Designing a minibinder for a NosL family protein

The target is a NosL family protein from Nitrospinota.

Target sequence: MNITIRSLGFLISLMVLFNGSAWAAPEAQLKLWKKSEHYYGSCGHCSEFITFSPAFDTPDFTEFSHYFLDGYYTADLTGPEGATVTLYGDRNFAKDRGLLVIVKKDDRLVSIQDLESFTANTWSERPATEKSGAFRAYYQPFPQFARNVASLAWEQSAN

Starting binder sequence: MSFFSSKPGYKKLKIRFYDDDDDSYDEIEFLRDEMLAKGFTSEDFRKFVREKAKNYDSVEFRFEQ

Modelled complex:
Amino acid sequence: MNITIRSLGFLISLMVLFNGSAWAAPEAQLKLWKKSEHYYGSCGHCSEFITFSPAFDTPDFTEFSHYFLDGYYTADLTGPEGATVTLYGDRNFAKDRGLLVIVKKDDRLVSIQDLESFTANTWSERPATEKSGAFRAYYQPFPQFARNVASLAWEQSAN
Amino acid sequence: MSFFSSKPGYKKLKIRFYDDDDDSYDEIEFLRDEMLAKGFTSEDFRKFVREKAKNYDSVEFRFEQ
């Protein structure tokens, strides 16, 4: 088994150790935080999140079920203007259980605390605030979408 | 049993354990194919992560090719 405990998570560790504040807005990343009103995830009192990179799409979240029981996702999206990610309520990018498209409109971190807060089946424009950069969102609703995100895909930047 | 899907989008799972008091983290890497070959169960994995996470403030999961 290669359960490797490495302080040498090379690119990421090196960037943290050597390039922390020296780099401007890096390649896009999505962090999905699992929040709970009643219980924490597997670590008890700690916060849990998943970081996704545009290097590949994630077709199946069900492998996370043991760590993200009883809660809902919130999203932090970093990266350049135009970075675009779609969250799906079903596996394999199926559209039958809702979806949320997020398009960054500046280089600031986009923070979405309620994935279900958008007007259904239309684009919503969100200007930059003190707590979040500007973005557009397209929401196709489904009951409890924020609790059941099951896949995600990145798009080529296209405005 | 297994926490792997039948059609995976990743080859590696990296887990980082963060302490709020500094910027440091511990990182553990799991190679999917090796975990499957050894019959490593999702319960074994959850138990390991939960025990280690007791001493940290946040846990990050990252799925990689």

All structures and binding effects described here come from computation rather than measurement.

1. Does Y25F/E27Q help or hurt the starting binder, our first template? Neither, by prediction. Both positions lie in the binder's second strand. Residue 25 makes no lasting target contact in either form, and E27 only grazes target T4, I5 and R6, which Q27 no longer does. The binder shifts, and its K7 reaches target F56 and D57 and hydrogen-bonds to the backbone of target P54, with no net benefit. The template stays.

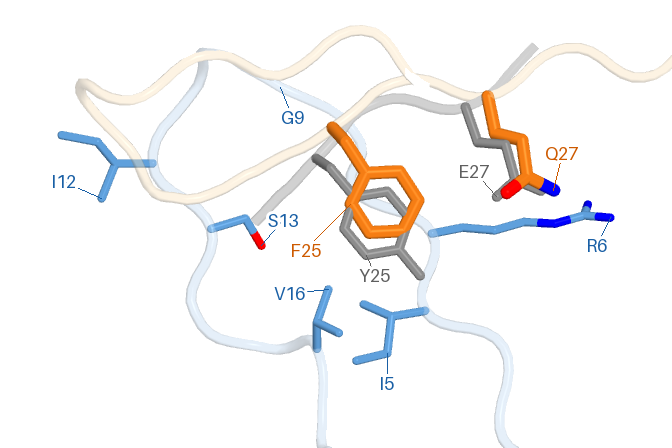
Y25F/E27Q with target I5, R6 and I12, showing old side chains in gray, new ones in orange and target residues in blue. These views use one predicted model apiece and draw its polar contacts as dashes; the text follows the consensus of the predictions, so the two can differ.

2. Weaker or stronger: the binder with S5R/E60R/E64V? Much weaker, in the prediction. In the template, loop residue S5 touches target D60 and hydrogen-bonds to target E63. In the binder's third strand, E60 lies against target F49 and T51 and hydrogen-bonds to the latter, while E64 brushes target F56. The mutant cannot be placed reliably on the target. Lost hydrogen bonds are a plausible cause, but no single change can be blamed.

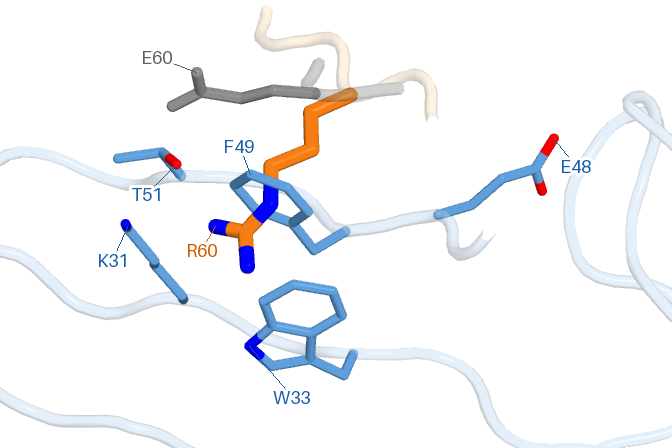
E60R, with the mutant laid onto the template's pose, beside target W33, F49 and T51.

3. Would E60Y tighten or loosen the grip on the target? It is expected to loosen it greatly. This change alone leaves the binder without a dependable docking position. Glutamate probably suits the site because its slim chain can lie along target F49 while its carboxylate accepts a hydrogen bond from target T51, an arrangement that a bulky, rigid ring may be unable to copy.

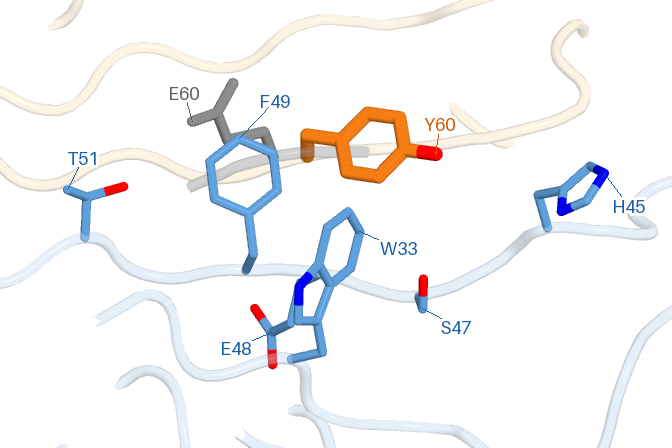
E60Y with target W33, S47, F49 and T51.

4. Can you estimate whether E29R/F63H improves, impairs or maintains binding? It likely maintains predicted binding. Second-strand E29 only skims the target's N-terminal residues, and R29 finds no regular partner. In the third strand, F63 rests against target I50, F56 and F64, and H63 keeps the phenylalanine contacts, perhaps because it too is a flat ring. As the binder moves, its L13 meets target Y67 and its F61 trades target F68 for E48. Neither change is adopted.

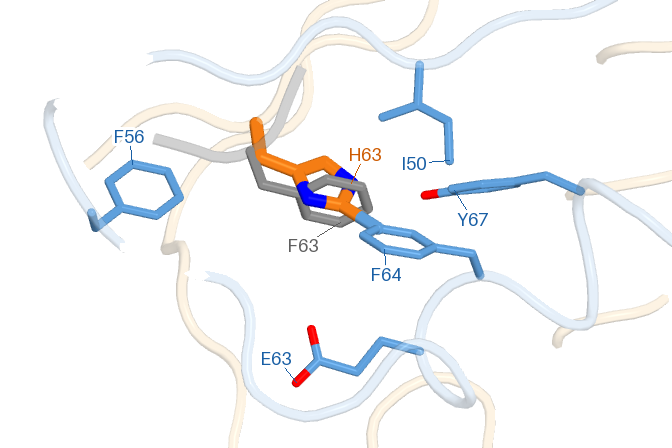
F63H with target I50, F56 and F64.

5. R62F: keep or toss, binding-wise? Toss; predicted binding worsens. Third-strand R62 leans on target T51, whereas the mutant has no trustworthy placement. A flexible, charged side chain may suit the spot beside this small polar residue better than a hydrophobic ring does.

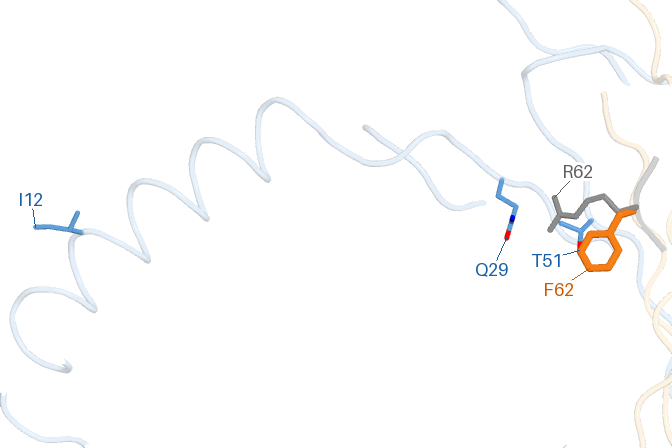
R62F with target I12, Q29 and T51.

6. How is binding affected by F3L/L31F/E60N? Negatively, according to the prediction. The template's loop residue F3 grazes target E63, and its second-strand L31 touches target N2. The mutant's position is too uncertain to assign contacts. Asparagine is shorter than glutamate and uncharged, so it may not replace binder E60 against target F49 and T51. That would fit mutant 3, though the other changes could contribute.

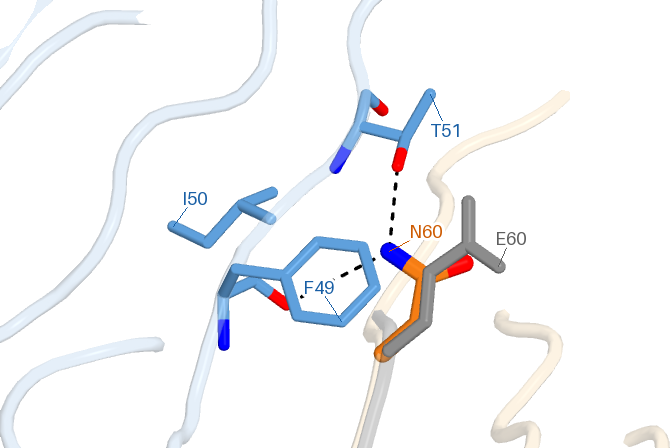
E60N with target F49, I50 and T51.

7. Does Y25F/V49I/D57S help or hurt? Neither, as computed, so the template stands. Binder residue 25 still has no steady partner. In the binder's second helix, residue 49 moves from target Y67 to S42 as the pose shifts, and R46 also leaves Y67, while binder F61 gains target E48. Third-strand S57 preserves D57's backbone hydrogen bond to target S47, probably because that bond needs no particular side chain.

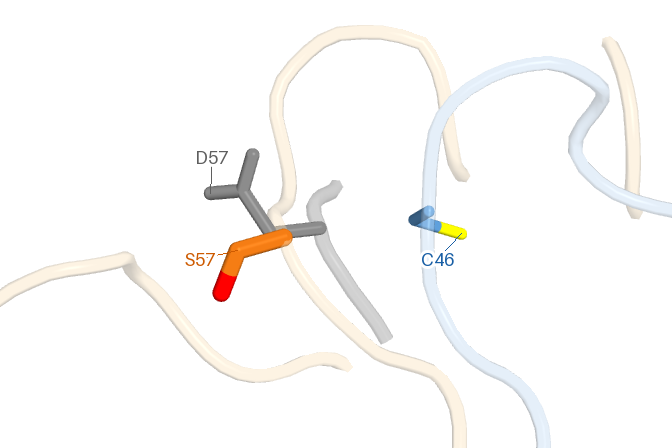
D57S with target C46.

8. Weaker or stronger: the binder with R50K? Neither, the model suggests. Second-helix R50 sits against target S42; after a shift in pose, K50 just reaches target C43. Both side chains are long and positively charged, which may make them interchangeable here. The template is unchanged.

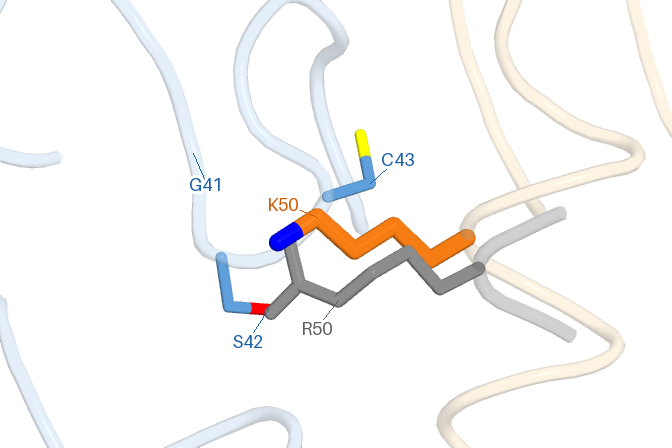
R50K with target G41, S42 and C43.

9. Would E27H/Y56L/F63Y tighten or loosen the grip? Loosen it sharply, by prediction, with no credible bound arrangement left. Binder E27 and loop residue Y56 have only glancing contacts, with the target's N-terminal segment and C46 respectively. Binder F63 nestles among target I50, F56 and F64, where an added hydroxyl might be hard to accommodate. Histidine is tolerated there in mutant 4, so length is a likelier problem than polarity alone, but F63Y is not tested separately.

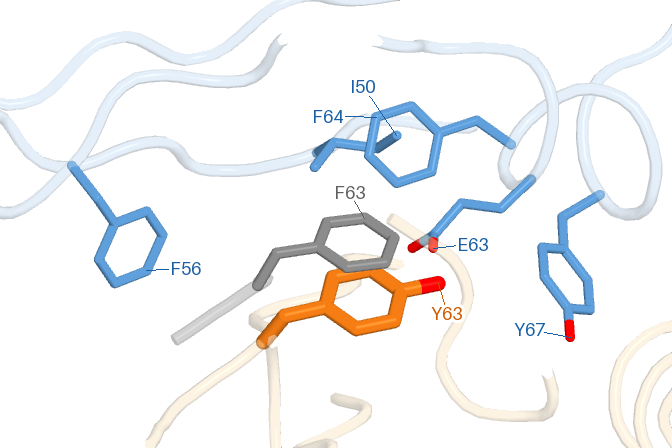
F63Y with target I50, F56, F64 and Y67.

10. Would you estimate that E29K/R50K/E60T improves, impairs or maintains binding? It likely impairs modelled binding severely, and the mutant has no reliable fit. A positive charge at binder position 29 is tolerated in mutant 4, as is R50K in mutant 8. Suspicion therefore falls, without proof, on E60T, whose short, branched side chain may miss glutamate's contacts with target F49 and T51.

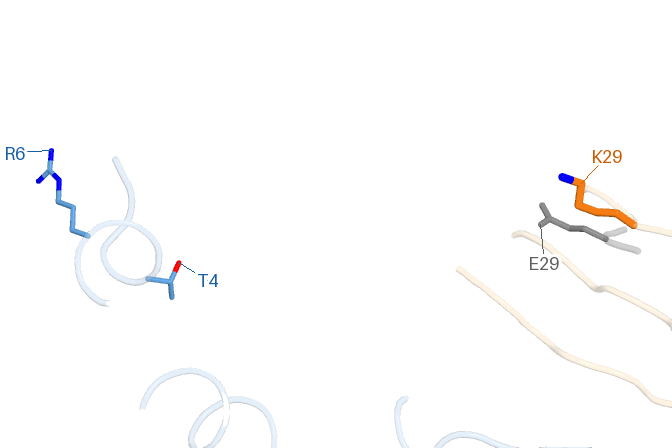
E29K with target T4 and R6.

11. F61Y: keep or toss, binding-wise? Keep; predicted binding improves, and this mutant becomes the template. Third-strand F61 pairs its backbone with target F49 and T51 and sets its ring against target I50, Y67 and F68. Y61 retains the pairing, but its side chain now touches and hydrogen-bonds to target E48. The gain plausibly comes from offering that carboxylate a hydroxyl donor. The binder also shifts, and its A53 forms a backbone hydrogen bond to target H45.

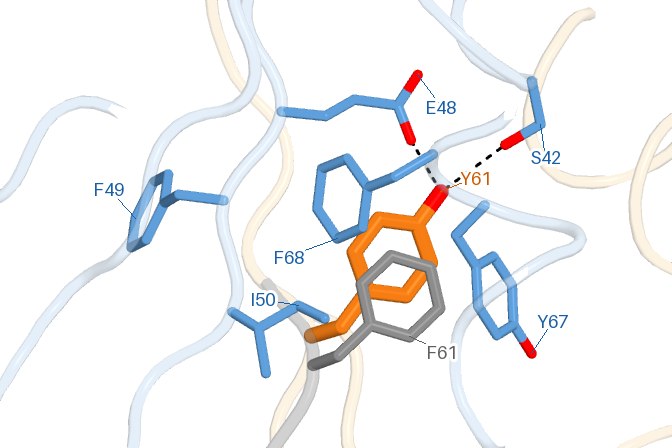
F61Y with target E48, I50, Y67 and F68.

12. How is binding affected by F45V/V49L/V59W? Very negatively, in the calculation. In the template's second helix, F45 meets target Y67 and V49 skims target S42. Third-strand V59 touches target C46 and pairs with the backbone of target S47 and F49. No convincing complex emerges for the mutant. Tryptophan may crowd the paired strands, or shrinking F45 may leave a cavity, but these effects cannot be separated.

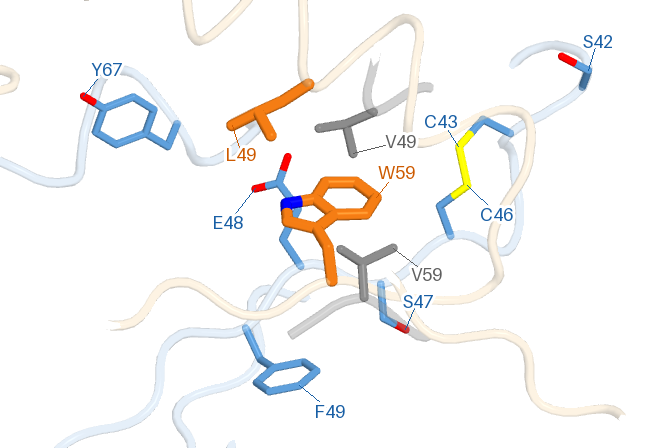
V49L/V59W with target S42, C46, S47, F49 and Y67.

13. Does Y10V help or hurt? Neither is predicted, and the template keeps Y10. This binder loop position exchanges a contact with target E63 for one with target F56. The new hydrophobic contact may offset the lost one, or the position may simply matter little.

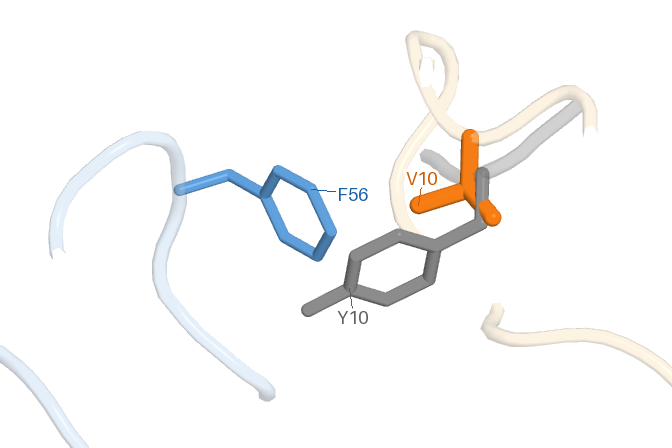
Y10V beside target F56, with the old binder laid onto the new pose.

14. Weaker or stronger: the binder with A53I? Weaker, as modelled. Second-helix A53 touches target C43 and makes a backbone hydrogen bond to target H45. I53 contacts target C43 and C46, and binder V59 gains target E48, but the pose shifts and the H45 bond disappears. The larger side chain may hold the helix away from this target loop, costing more than the added contacts repay.

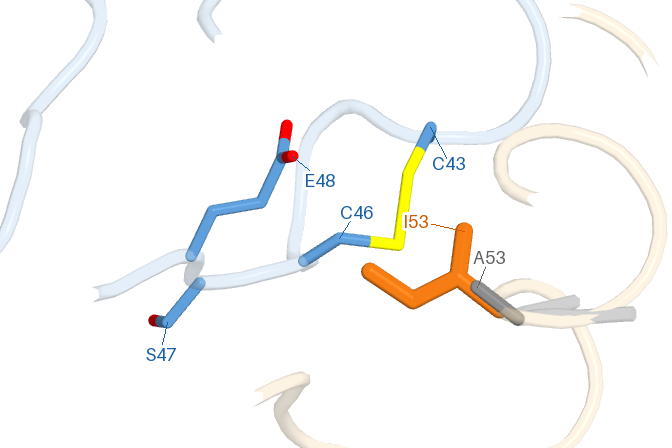
A53I beside target C43, C46 and E48, with the old binder laid onto the new pose.

15. Would K7L/R50K tighten or loosen the grip? It is predicted to tighten it, and both changes enter the template. Local contacts explain little: binder loop residue 7 grazes target D60 either way, and residue 50 stays in light contact with target S42 and C43. The binder does resettle, bringing its F3 against target E63 and F64 and its S42 against target Y67, which binder F45 leaves. R50K alone is neutral on the earlier template, but neither change is isolated on this one.

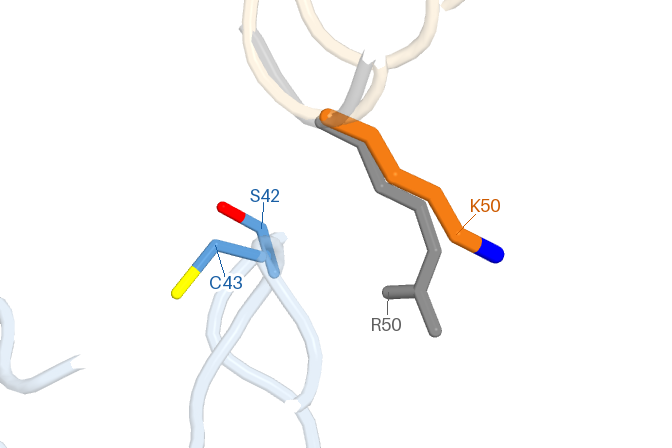
R50K beside target S42 and C43, with the old binder laid onto the new pose.

16. What is your estimate: does E29I improve, impair or maintain binding? It likely maintains computed binding. In this template, second-strand residue 29 has no persistent target contact as either glutamate or isoleucine, which probably explains why removing its charge matters so little. The change is not carried forward.

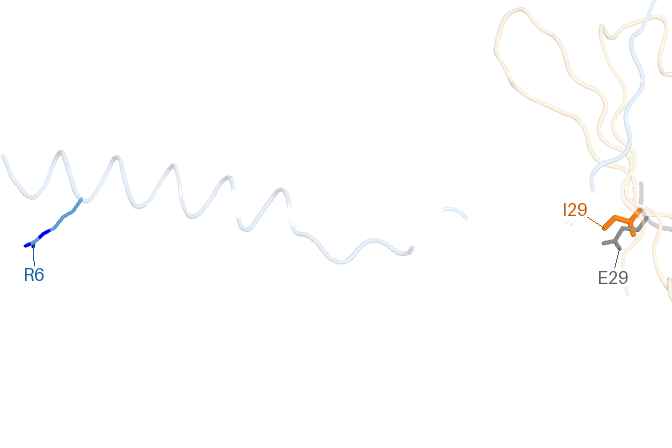
E29I with target R6.

17. F48I/Y61K/Q65M: keep or toss, binding-wise? Toss; expected binding is far worse, and the mutant's placement is uncertain. The template's Y61 hydrogen-bonds to target E48 and now also lies against target I50, F64 and F68. Lysine could complement the acid but lacks a ring for those hydrophobic neighbors. Second-helix F48 has no steady target contact but may support the binder's fold, and the binder's terminal Q65 touches target F56, so any of the changes could contribute.

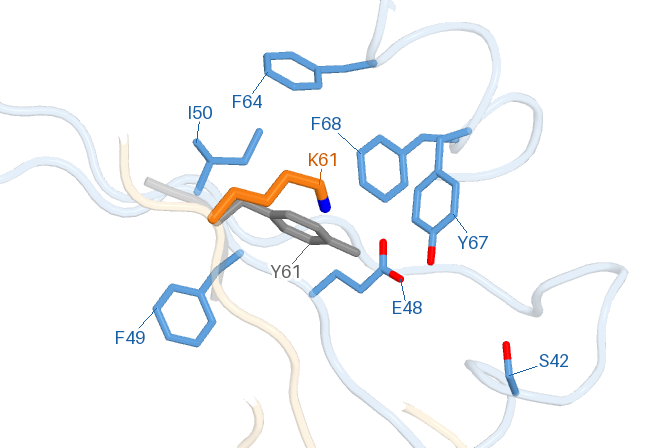
Y61K with target E48, I50, F64 and F68.

18. How is binding affected by I28V/S58E/E64L? Positively, by prediction, so this mutant becomes the template. Third-strand S58 rests on target S47, whereas the longer E58 lightly brushes target W33, C46, S47 and F49. Binder residues 28 and 64, in the second and third strands, have no lasting target contacts before or after. The contacts do not clearly explain the gain, and credit belongs to the set.

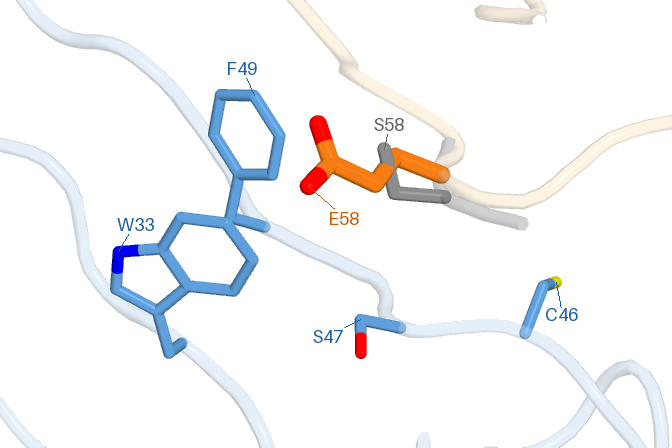
S58E with target W33, C46, S47 and F49.

The best design overall carries K7L/I28V/R50K/S58E/F61Y/E64L. Its interface is modelled with confidence, and it is predicted to bind far better than the starting binder.

Final binder sequence: MSFFSSLPGYKKLKIRFYDDDDDSYDEVEFLRDEMLAKGFTSEDFRKFVKEKAKNYDEVEYRFLQ

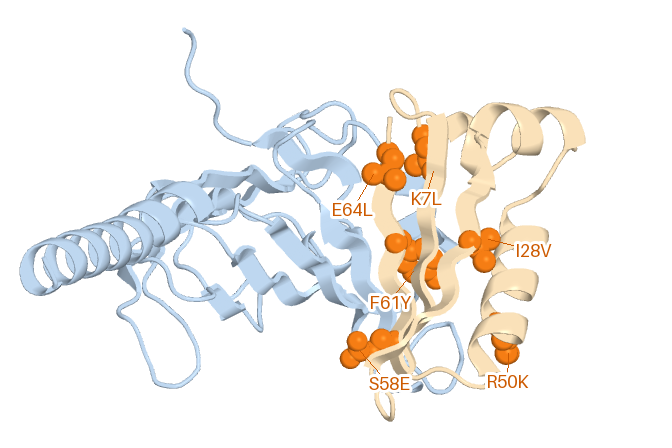
The whole final complex, with the target in pale blue, the binder in pale orange and side chains that differ from the start as orange spheres.

The predictions favor a binder that pairs a strand with the target's, joining the backbone of binder residues 57, 59 and 61 to target S47, F49 and T51. Position 57 accepts aspartate or serine, and 59 retains a compact valine. Position 61 favors tyrosine, which offers a hydroxyl to target E48 and a ring to target I50, F64 and F68. Glutamate is preferred at binder position 60, where every mutant replacing it fares worse, and arginine is preferred to phenylalanine at 62. Binder F63 supplies another ring, against target I50, F52, F61 and F64.

Around that strand, the final model covers target F64 and F68 with the binder's hydrophobic F3, L13, F45 and V49, helped by R46, while binder S42 hydrogen-bonds to target E63. A small residue appears best at binder position 53, whose backbone, like that of K54, bonds to target H45. The predictions argue against adding bulk at 53 or placing aromatic rings at 60 or 62. They also discourage tryptophan at 59, lysine at 61 and tyrosine at 63, though less firmly, since each appears only alongside other changes.